Mutating a nanobody against a fungal DRBM domain

The surface covered by this nanobody was made up of an aromatic loop, an arginine-rich stretch of strand beside it, and a patch near the target's N-terminus. The target was a DRBM domain-containing protein from leotiomyceta, and the sequence used may be just one domain of it.

Target sequence: MATKSHNTWQEELAAECRKLRIPTPAFNIVSDRRGGRTAWSATVTIQGQNLAARYWYDGQYLNNAKEDVAEVACTRLRSPSIASSRPQGAQGGNGGGWGR

Starting nanobody (VHH, 122 residues): QVQLVESGGGSVQPGESLRLSCQASGRISIFKLLAWYRQAPGKQRELVARINSKGGSLYGDSAWGRFTISRDNTRNTVYLQMTSLNVEDTAVYYCNGSTGETGRDSDAESYWGRGTQVTVSS

Modelled complex:
Amino acid sequence: MATKSHNTWQEELAAECRKLRIPTPAFNIVSDRRGGRTAWSATVTIQGQNLAARYWYDGQYLNNAKEDVAEVACTRLRSPSIASSRPQGAQGGNGGGWGR
Amino acid sequence: QVQLVESGGGSVQPGESLRLSCQASGRISIFKLLAWYRQAPGKQRELVARINSKGGSLYGDSAWGRFTISRDNTRNTVYLQMTSLNVEDTAVYYCNGSTGETGRDSDAESYWGRGTQVTVSS
Repeated sequence: MATKSHNTWQEELAAECRKLRIPTPAFNIVSDRRGGRTAWSATVTIQGQNLAARYWYDGQYLNNAKEDVAEVACTRLRSPSIASSRPQGAQGGNGGGWGR
Repeated sequence: QVQLVESGGGSVQPGESLRLSCQASGRISIFKLLAWYRQAPGKQRELVARINSKGGSLYGDSAWGRFTISRDNTRNTVYLQMTSLNVEDTAVYYCNGSTGETGRDSDAESYWGRGTQVTVSS
């Protein structure tokens, strides 16, 4: 049986959520049809913010869409500026755009 | 050492098509990931499309539906078929090859072409 060399971004995200004592998020799979082709992406909601994967994927690679948005989410949760940008009384807002 | 050389750029009018080619001086089968990036003046380089060794592909939102990446291992070439071009597609397009499948492969090597200019103007 092959040995993993490192954690997936989905595993990293779950671990980060446990460390921060927030619920492990659910992934939402989305699709889009353009030019006669269908592609897939993913979103996740964390503390009221909807985060999106950066790219559109071939359907047989759906797990890569989840890995994409998990990386976006981990990067967001690990950013030093997030802890200081929401003063007392502010509600979590929806992020409006796709992450980059 | 592998060199990547892009070709097929040029000037076209909006709505027209172009096919970019990227030829490797060695076997492209060493690359786990092959990609096209682009950079317009004053903007950061952005991923346009990427294809893995099994033929799976991904696209940036502006390319999705209009562009198609493909690879031909026998010709050691990766292609970007571009259709329905608009002025916002004007950029230098770069070919990129990586020997690792993710950014987590510490031994992965990354190779870049010198770019080919695509200009879309009426």

All structures were computed, and each mutation's effect was inferred from how a model rated the predicted interface, so nothing was measured. Positions are numbered sequentially along each chain, with no antibody numbering scheme.

In the starting model, the binder's CDR2 lay along the target's loop from Y55 to Y61. Binder framework residues D61 and W64 met the target around R34 and W56, while R104 in CDR3 reached target H6, N7, W9 and E67. A script chose the mutations, and each trial was built on, and compared with, the best design so far.

Trial 1 changed L to D at position 58 in CDR2, where the leucine had rested against target Y55 and Y57. The calculation strongly disfavored it. No reliable binding pose emerged, probably because a charged carboxylate is costly to bury against aromatic rings that had been covered by a nonpolar side chain.

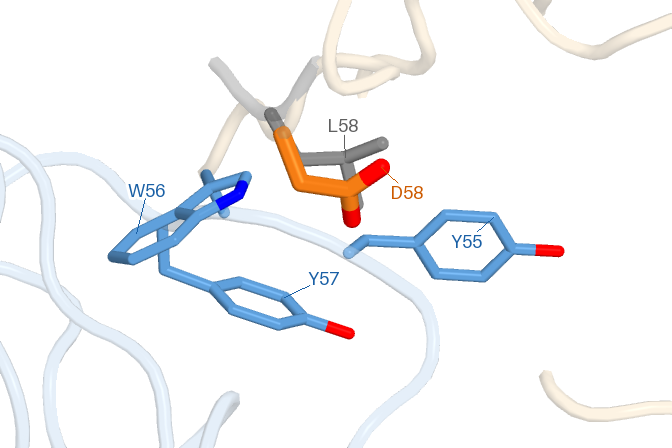
L to D at binder position 58 beside target Y55, W56 and Y57, with the old side chain gray, the new one orange and target residues blue. Here and below, any dashes link polar atoms that lie close in one sampled model; some don't hold up in repeat predictions, and the text doesn't count them.

Trial 2 combined K to E at position 54, L to P at position 58 and S to D at position 110. K54 had only grazed target Y61, L58 had lain on the Y55 and Y57 rings, and S110 in CDR3 had made no lasting contact. The result was a large predicted loss. The model could not place the binder with confidence, and no single mutation could be blamed.

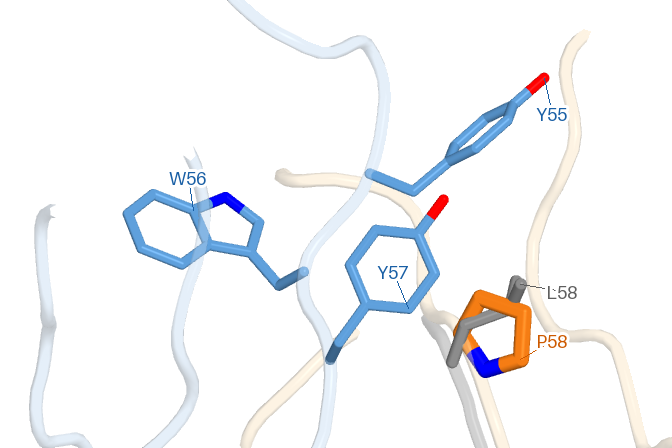
L to P at position 58, with target Y55, W56 and Y57.

Trial 3 again used K to E at position 54, by target Y61, and L to P at position 58, on the tyrosine pair. It added G to T at position 103, a CDR3 site without steady target contact. This set was predicted to be harmless but no help, and the starting design stayed. P58 covered both tyrosines, E54 only brushed Y61, and T103 found no regular partner. The pose shifted, breaking hydrogen bonds from binder S57, W64 and T68 to target D58, D32 and R37, respectively. Evidently the first two mutations could be tolerated, so trial 2 had presumably suffered from D110, from lacking T103, or both.

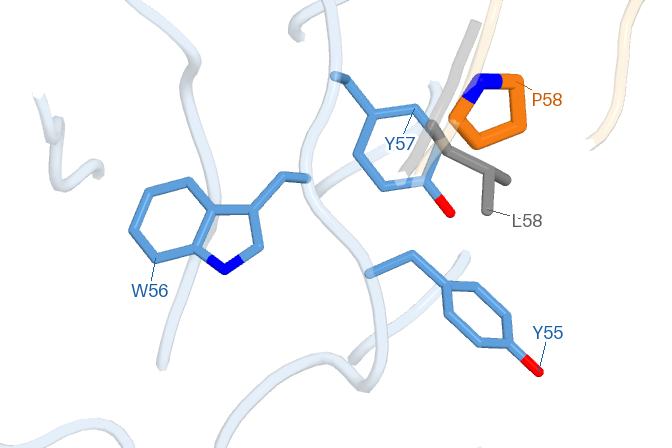
L to P at position 58, shown against target Y55, W56 and Y57.

Trial 4 made K to D at position 54, where the lysine had skimmed target Y61, together with the same L to P at position 58 and G to T at position 103. It outperformed the starting design in silico, and all three mutations were carried forward. D54 packed on Y61, formed a backbone hydrogen bond with it, and also hydrogen-bonded to target N64. P58 stayed on the tyrosines and T103 remained unengaged, while the shifted pose gave up hydrogen bonds from binder G56, S57 and W64. The only difference from trial 3 was aspartate in place of glutamate, which suggested that the shorter side chain fitted better beside Y61 and N64.

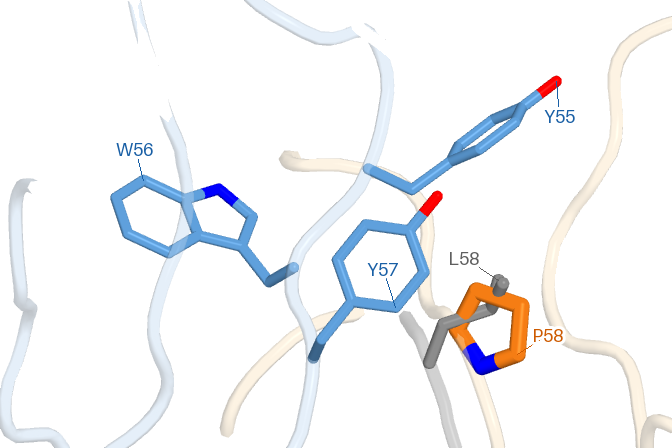
Target Y55, W56 and Y57 around the L to P mutation at position 58.

Trial 5 changed D to F at position 54, G to Y at position 56 and P to M at position 58. D54 had engaged target Y61 and N64, G56 had been just in reach of Y61, and P58 had covered Y55 and Y57. The combination was predicted to destabilize the complex severely, and it yielded no trustworthy pose. Three larger residues may have overcrowded CDR2, though their effects could not be separated.

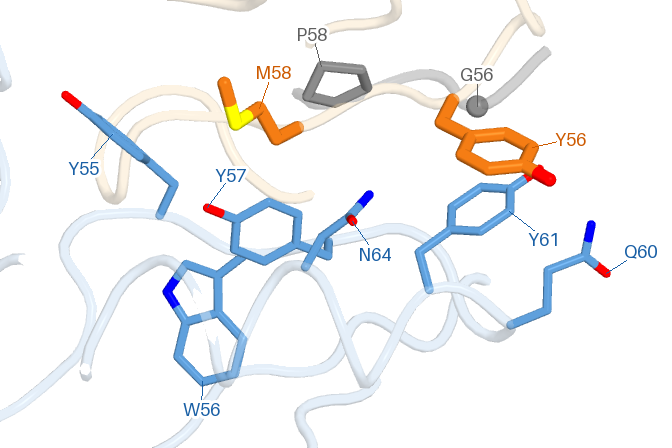
P to M at position 58 and G to Y at position 56, with target Y55, W56, Y57, Q60, Y61 and N64.

Trial 6 brought D to T at position 54, G to N at position 55 and Y to F at position 59. Besides the aspartate's contacts with target Y61 and N64, these sites had supplied a light touch on Y61 from G55 and a backbone-to-backbone hydrogen bond from Y59 to target W56. The variant badly underperformed in silico, with no dependable pose. Phenylalanine can make the same backbone bond as tyrosine, so losing the aspartate or the flexible glycine seemed plausible causes, although the tyrosine hydroxyl could also have mattered.

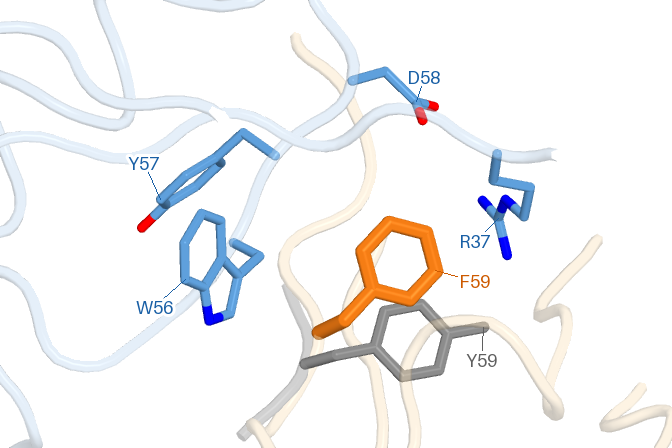
Y to F at position 59, with target R37, W56, Y57 and D58.

In trial 7 the mutations were G to L at position 55, S to A at position 57 and Y to L at position 59. G55 had made marginal contact with target Y61 and S57 with target W56, while Y59 had paired with the W56 backbone. They were predicted to be very harmful, and the binder found no convincing placement. Making the loop more hydrophobic may have disturbed the shape needed for backbone pairing.

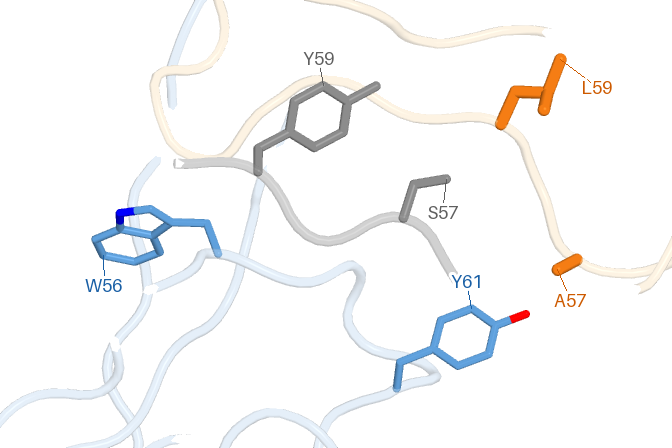
Y to L at position 59 and S to A at position 57, laid onto the earlier design's pose, with target W56 and Y61.

Trial 8 was a single mutation, S to T at position 57, where the serine had scarcely met target W56. The calculation favored it, and it joined the best design so far. The pose shifted, but T57 touched W56 just as lightly, so the contacts did not explain the predicted gain. Threonine's branched side chain tends to suit an extended backbone and may have steadied this part of CDR2.

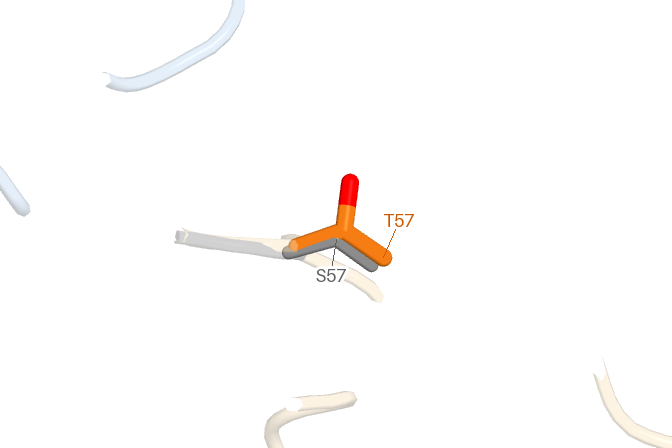
S to T at position 57, with the old binder laid onto the new pose and no target residue close enough to draw.

Trial 9 changed G to Y at position 55, G to I at position 56 and Y to S at position 59. Both glycines had sat at the fringe of target Y61, and Y59 had bonded to the backbone of target W56. A large predicted loss followed, without a credible pose. Glycine permits turns that bulky residues resist, so the loop may have been distorted, but removing the tyrosine ring could also have contributed.

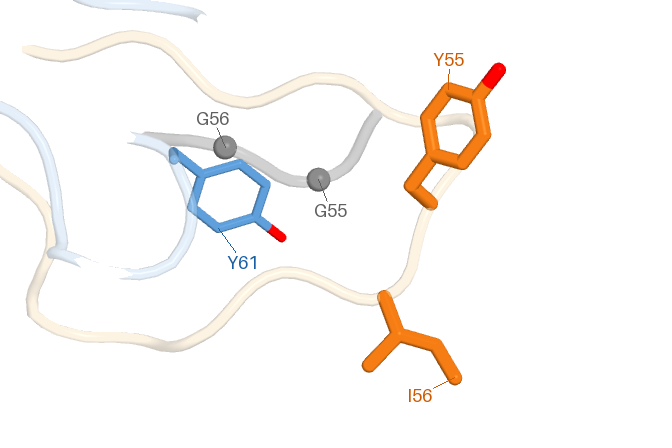
G to Y at position 55 and G to I at position 56, laid onto the earlier design's pose, with target Y61.

Trial 10 made only G to L at position 56, replacing a residue that had hardly touched target Y61. This was strongly disfavored by the calculation. The leucine packed against target Y57, Y61 and N64, but the pose moved and binder D54 lost both its packing on Y61 and its hydrogen bond to N64. The new side chain appeared to gain its contacts by displacing a better arrangement.

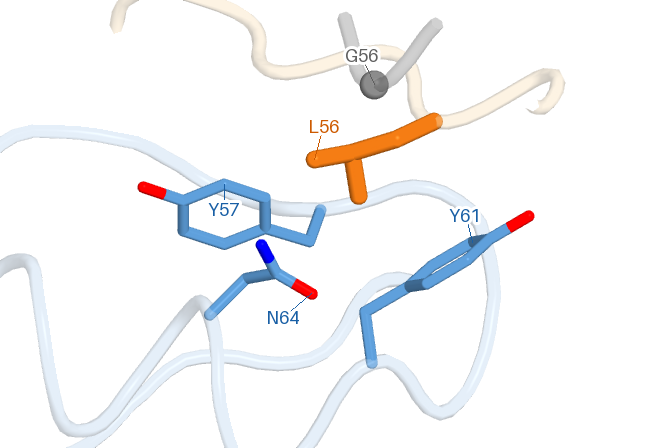
G to L at position 56, with target Y57, Y61 and N64.

Trial 11 put G to I at position 56, the same lightly contacting site next to target Y61. It underperformed by a wide margin in silico. I56 lay on target Y57 and Y61, and the shifted binder picked up contacts from its Y59, D61 and F67 to target D58, W56 and R37, respectively. However, D54 again came away from Y61 and N64. Both side chains had caused the same disruption, suggesting that there was little room at position 56.

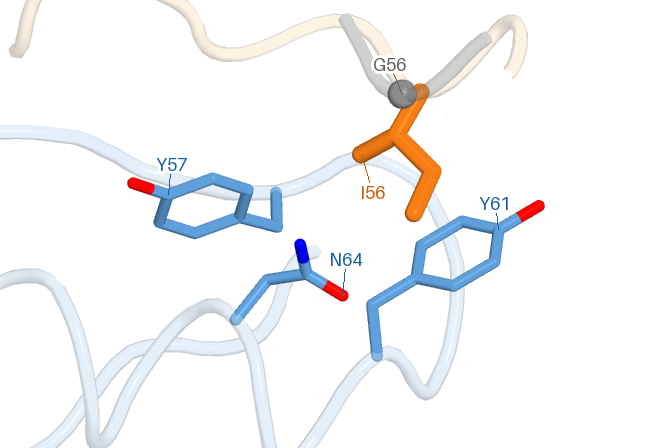
G to I at position 56, with target Y57, Y61 and N64.

Trial 12 combined D to F at position 54, G to V at position 55 and R to S at position 104. D54 had contacted target Y61 and N64, and G55 had brushed Y61. R104 had packed on target H6 and W9 and hydrogen-bonded to the N7 backbone. The set was predicted to destabilize the complex greatly, and no pose could be trusted. Disturbing CDR2 and CDR3 together probably removed support at two separate patches.

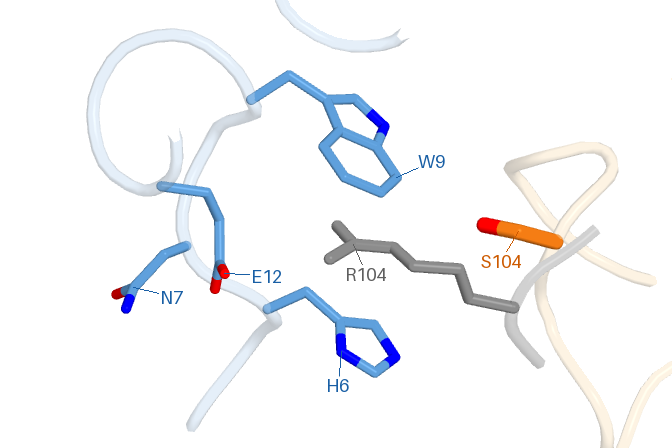
R to S at position 104, laid onto the earlier design's pose, with target H6, N7, W9 and E12.

Trial 13 changed T to A at position 103, where the threonine by then made faint contact with target E71. The mutation was predicted to be neutral, and T103 was retained. The pose shifted and the alanine had no steady partner, implying that the threonine side chain contributed little.

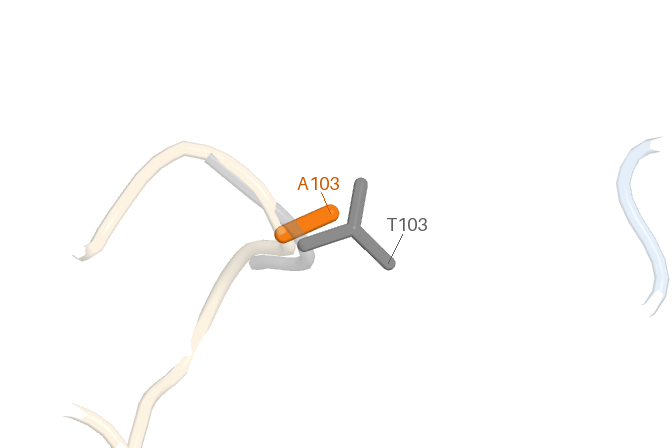
T to A at position 103, with the old binder laid onto the new pose and no target residue near enough to draw.

Trial 14 made D to N at position 54, P to A at position 58 and R to Y at position 104. The old residues had met target Y61 and N64, the Y55 and Y57 pair, and the H6, N7 and W9 patch, respectively. The outcome was a predicted loss, milder than the earlier ones. N54 kept packing on Y61 and made a backbone hydrogen bond to it, but missed N64. A58 reached only Y57, and Y104 only W9. Binder T57 gained a backbone hydrogen bond with target D58, which apparently did not offset the thinner contacts at the mutated sites.

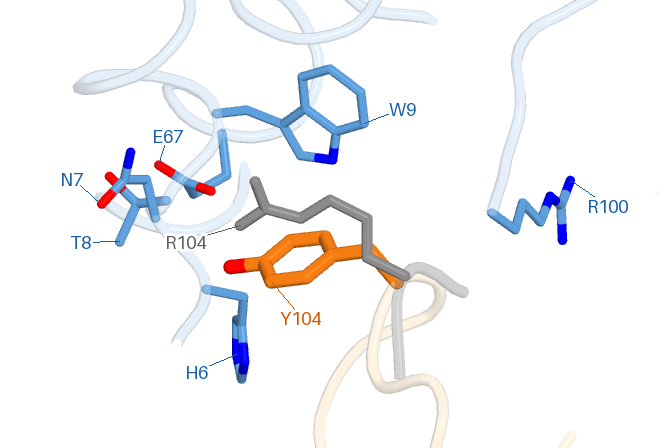
R to Y at position 104, with the old binder laid onto the new pose and target H6, N7, T8, W9, E67 and R100.

Trial 15 involved G to A at position 56, Y to R at position 59 and R to M at position 104. These residues had grazed target Y61, paired with the W56 backbone, and held the patch around W9, respectively. The calculation heavily disfavored the variant. The binder moved to a different pose, with A56 and R59 brushing target K19, and M104 lying on I46, Q49, L51, R76 and L77 and making a backbone hydrogen bond to Q49. The relocation more likely reflected loss of the original fit than a useful second site.

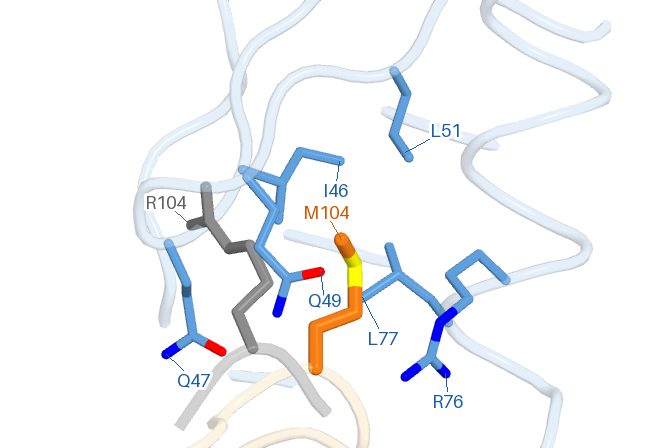
R to M at position 104, with the old binder laid onto the new pose and target I46, Q47, Q49, L51, R76 and L77.

Trial 16 changed only D to Y at position 54, where the aspartate had packed on target Y61 and hydrogen-bonded to N64. It was predicted to be very harmful. Y54 still touched Y61, but the N64 bond was gone, the pose shifted, and binder R104 slipped off target H6. A large ring probably could not settle where the compact aspartate had.

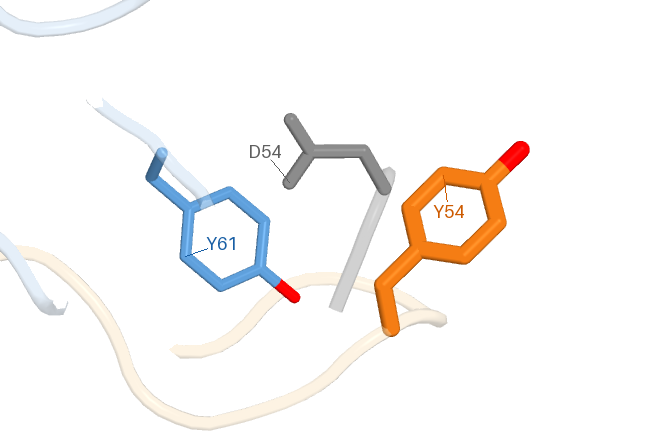
D to Y at position 54, with the old binder laid onto the new pose and target Y61.

Trial 17 introduced G to F at position 56, at the edge of target Y61. The predicted loss was large. The binder adopted a different pose in which F56 packed on target I46, Q49, L51, R76 and L77, the patch seen in trial 15. As with leucine and isoleucine, the original site seemed unable to accommodate the bulk.

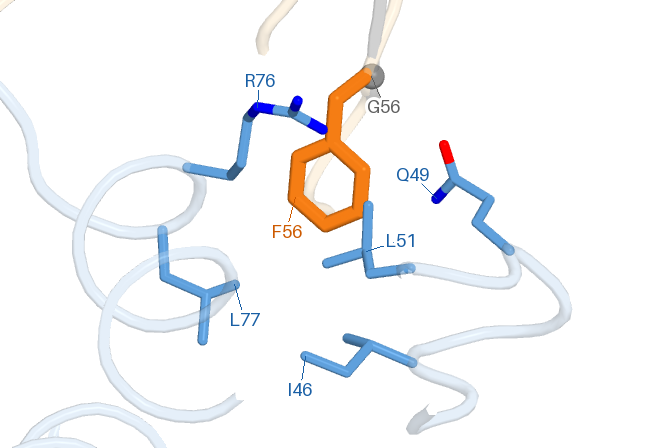
G to F at position 56, with the old binder laid onto the new pose and target I46, Q49, L51, R76 and L77.

Trial 18 made P to A at position 58 alone, replacing the ring that had covered target Y55 and Y57. It performed about the same in silico, and the proline stayed. A58 touched only Y57, and binder D54 lost its hydrogen bond to target N64, so neither that bond nor the Y55 contact seemed essential by itself. This also pointed to position 54 or 104 as the likelier source of the predicted loss in trial 14.

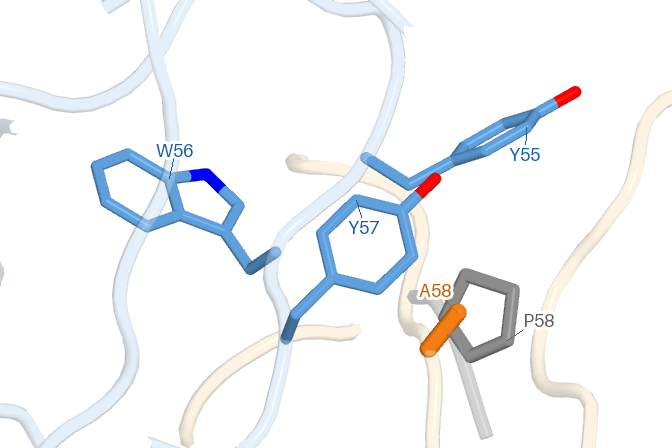
P to A at position 58, with target Y55, W56 and Y57.

The best design overall came from trial 8, with K to D at position 54, S to T at position 57, L to P at position 58 and G to T at position 103. It far outperformed the starting nanobody in silico, although its predicted interface was only moderately confident.

Final sequence: QVQLVESGGGSVQPGESLRLSCQASGRISIFKLLAWYRQAPGKQRELVARINSDGGTPYGDSAWGRFTISRDNTRNTVYLQMTSLNVEDTAVYYCNGSTGETTRDSDAESYWGRGTQVTVSS

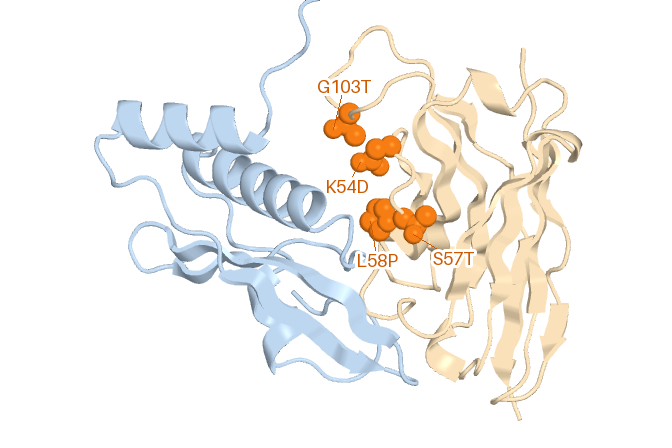
The whole final complex, with the target pale blue, the binder pale orange, and side chains that differ from the start as orange spheres.

For this target, the predictions favored a compact CDR2 fitted closely to the aromatic loop. At binder position 54 they preferred aspartate beside target Y61 and N64, over the longer glutamate or a bulky tyrosine. They favored glycine at 56, threonine at 57, and a nonpolar residue at 58 against target Y55 and Y57, where proline and alanine did about equally well. Position 103 accepted either threonine or alanine.

The rest of the modelled interface rested on binder L47 against target Y55, Y59 paired with the W56 backbone, D61 in a salt bridge with R34, W64 nestled among the strand residues and W56, and R104 on H6, N7 and W9. The framework positions were never mutated, and G55, Y59 and R104 were replaced only in combinations, all disfavored, so keeping them is the cautious reading. The predictions argued most clearly against aspartate at 58, tyrosine at 54, and bulky hydrophobic side chains at 56, even when those made new contacts.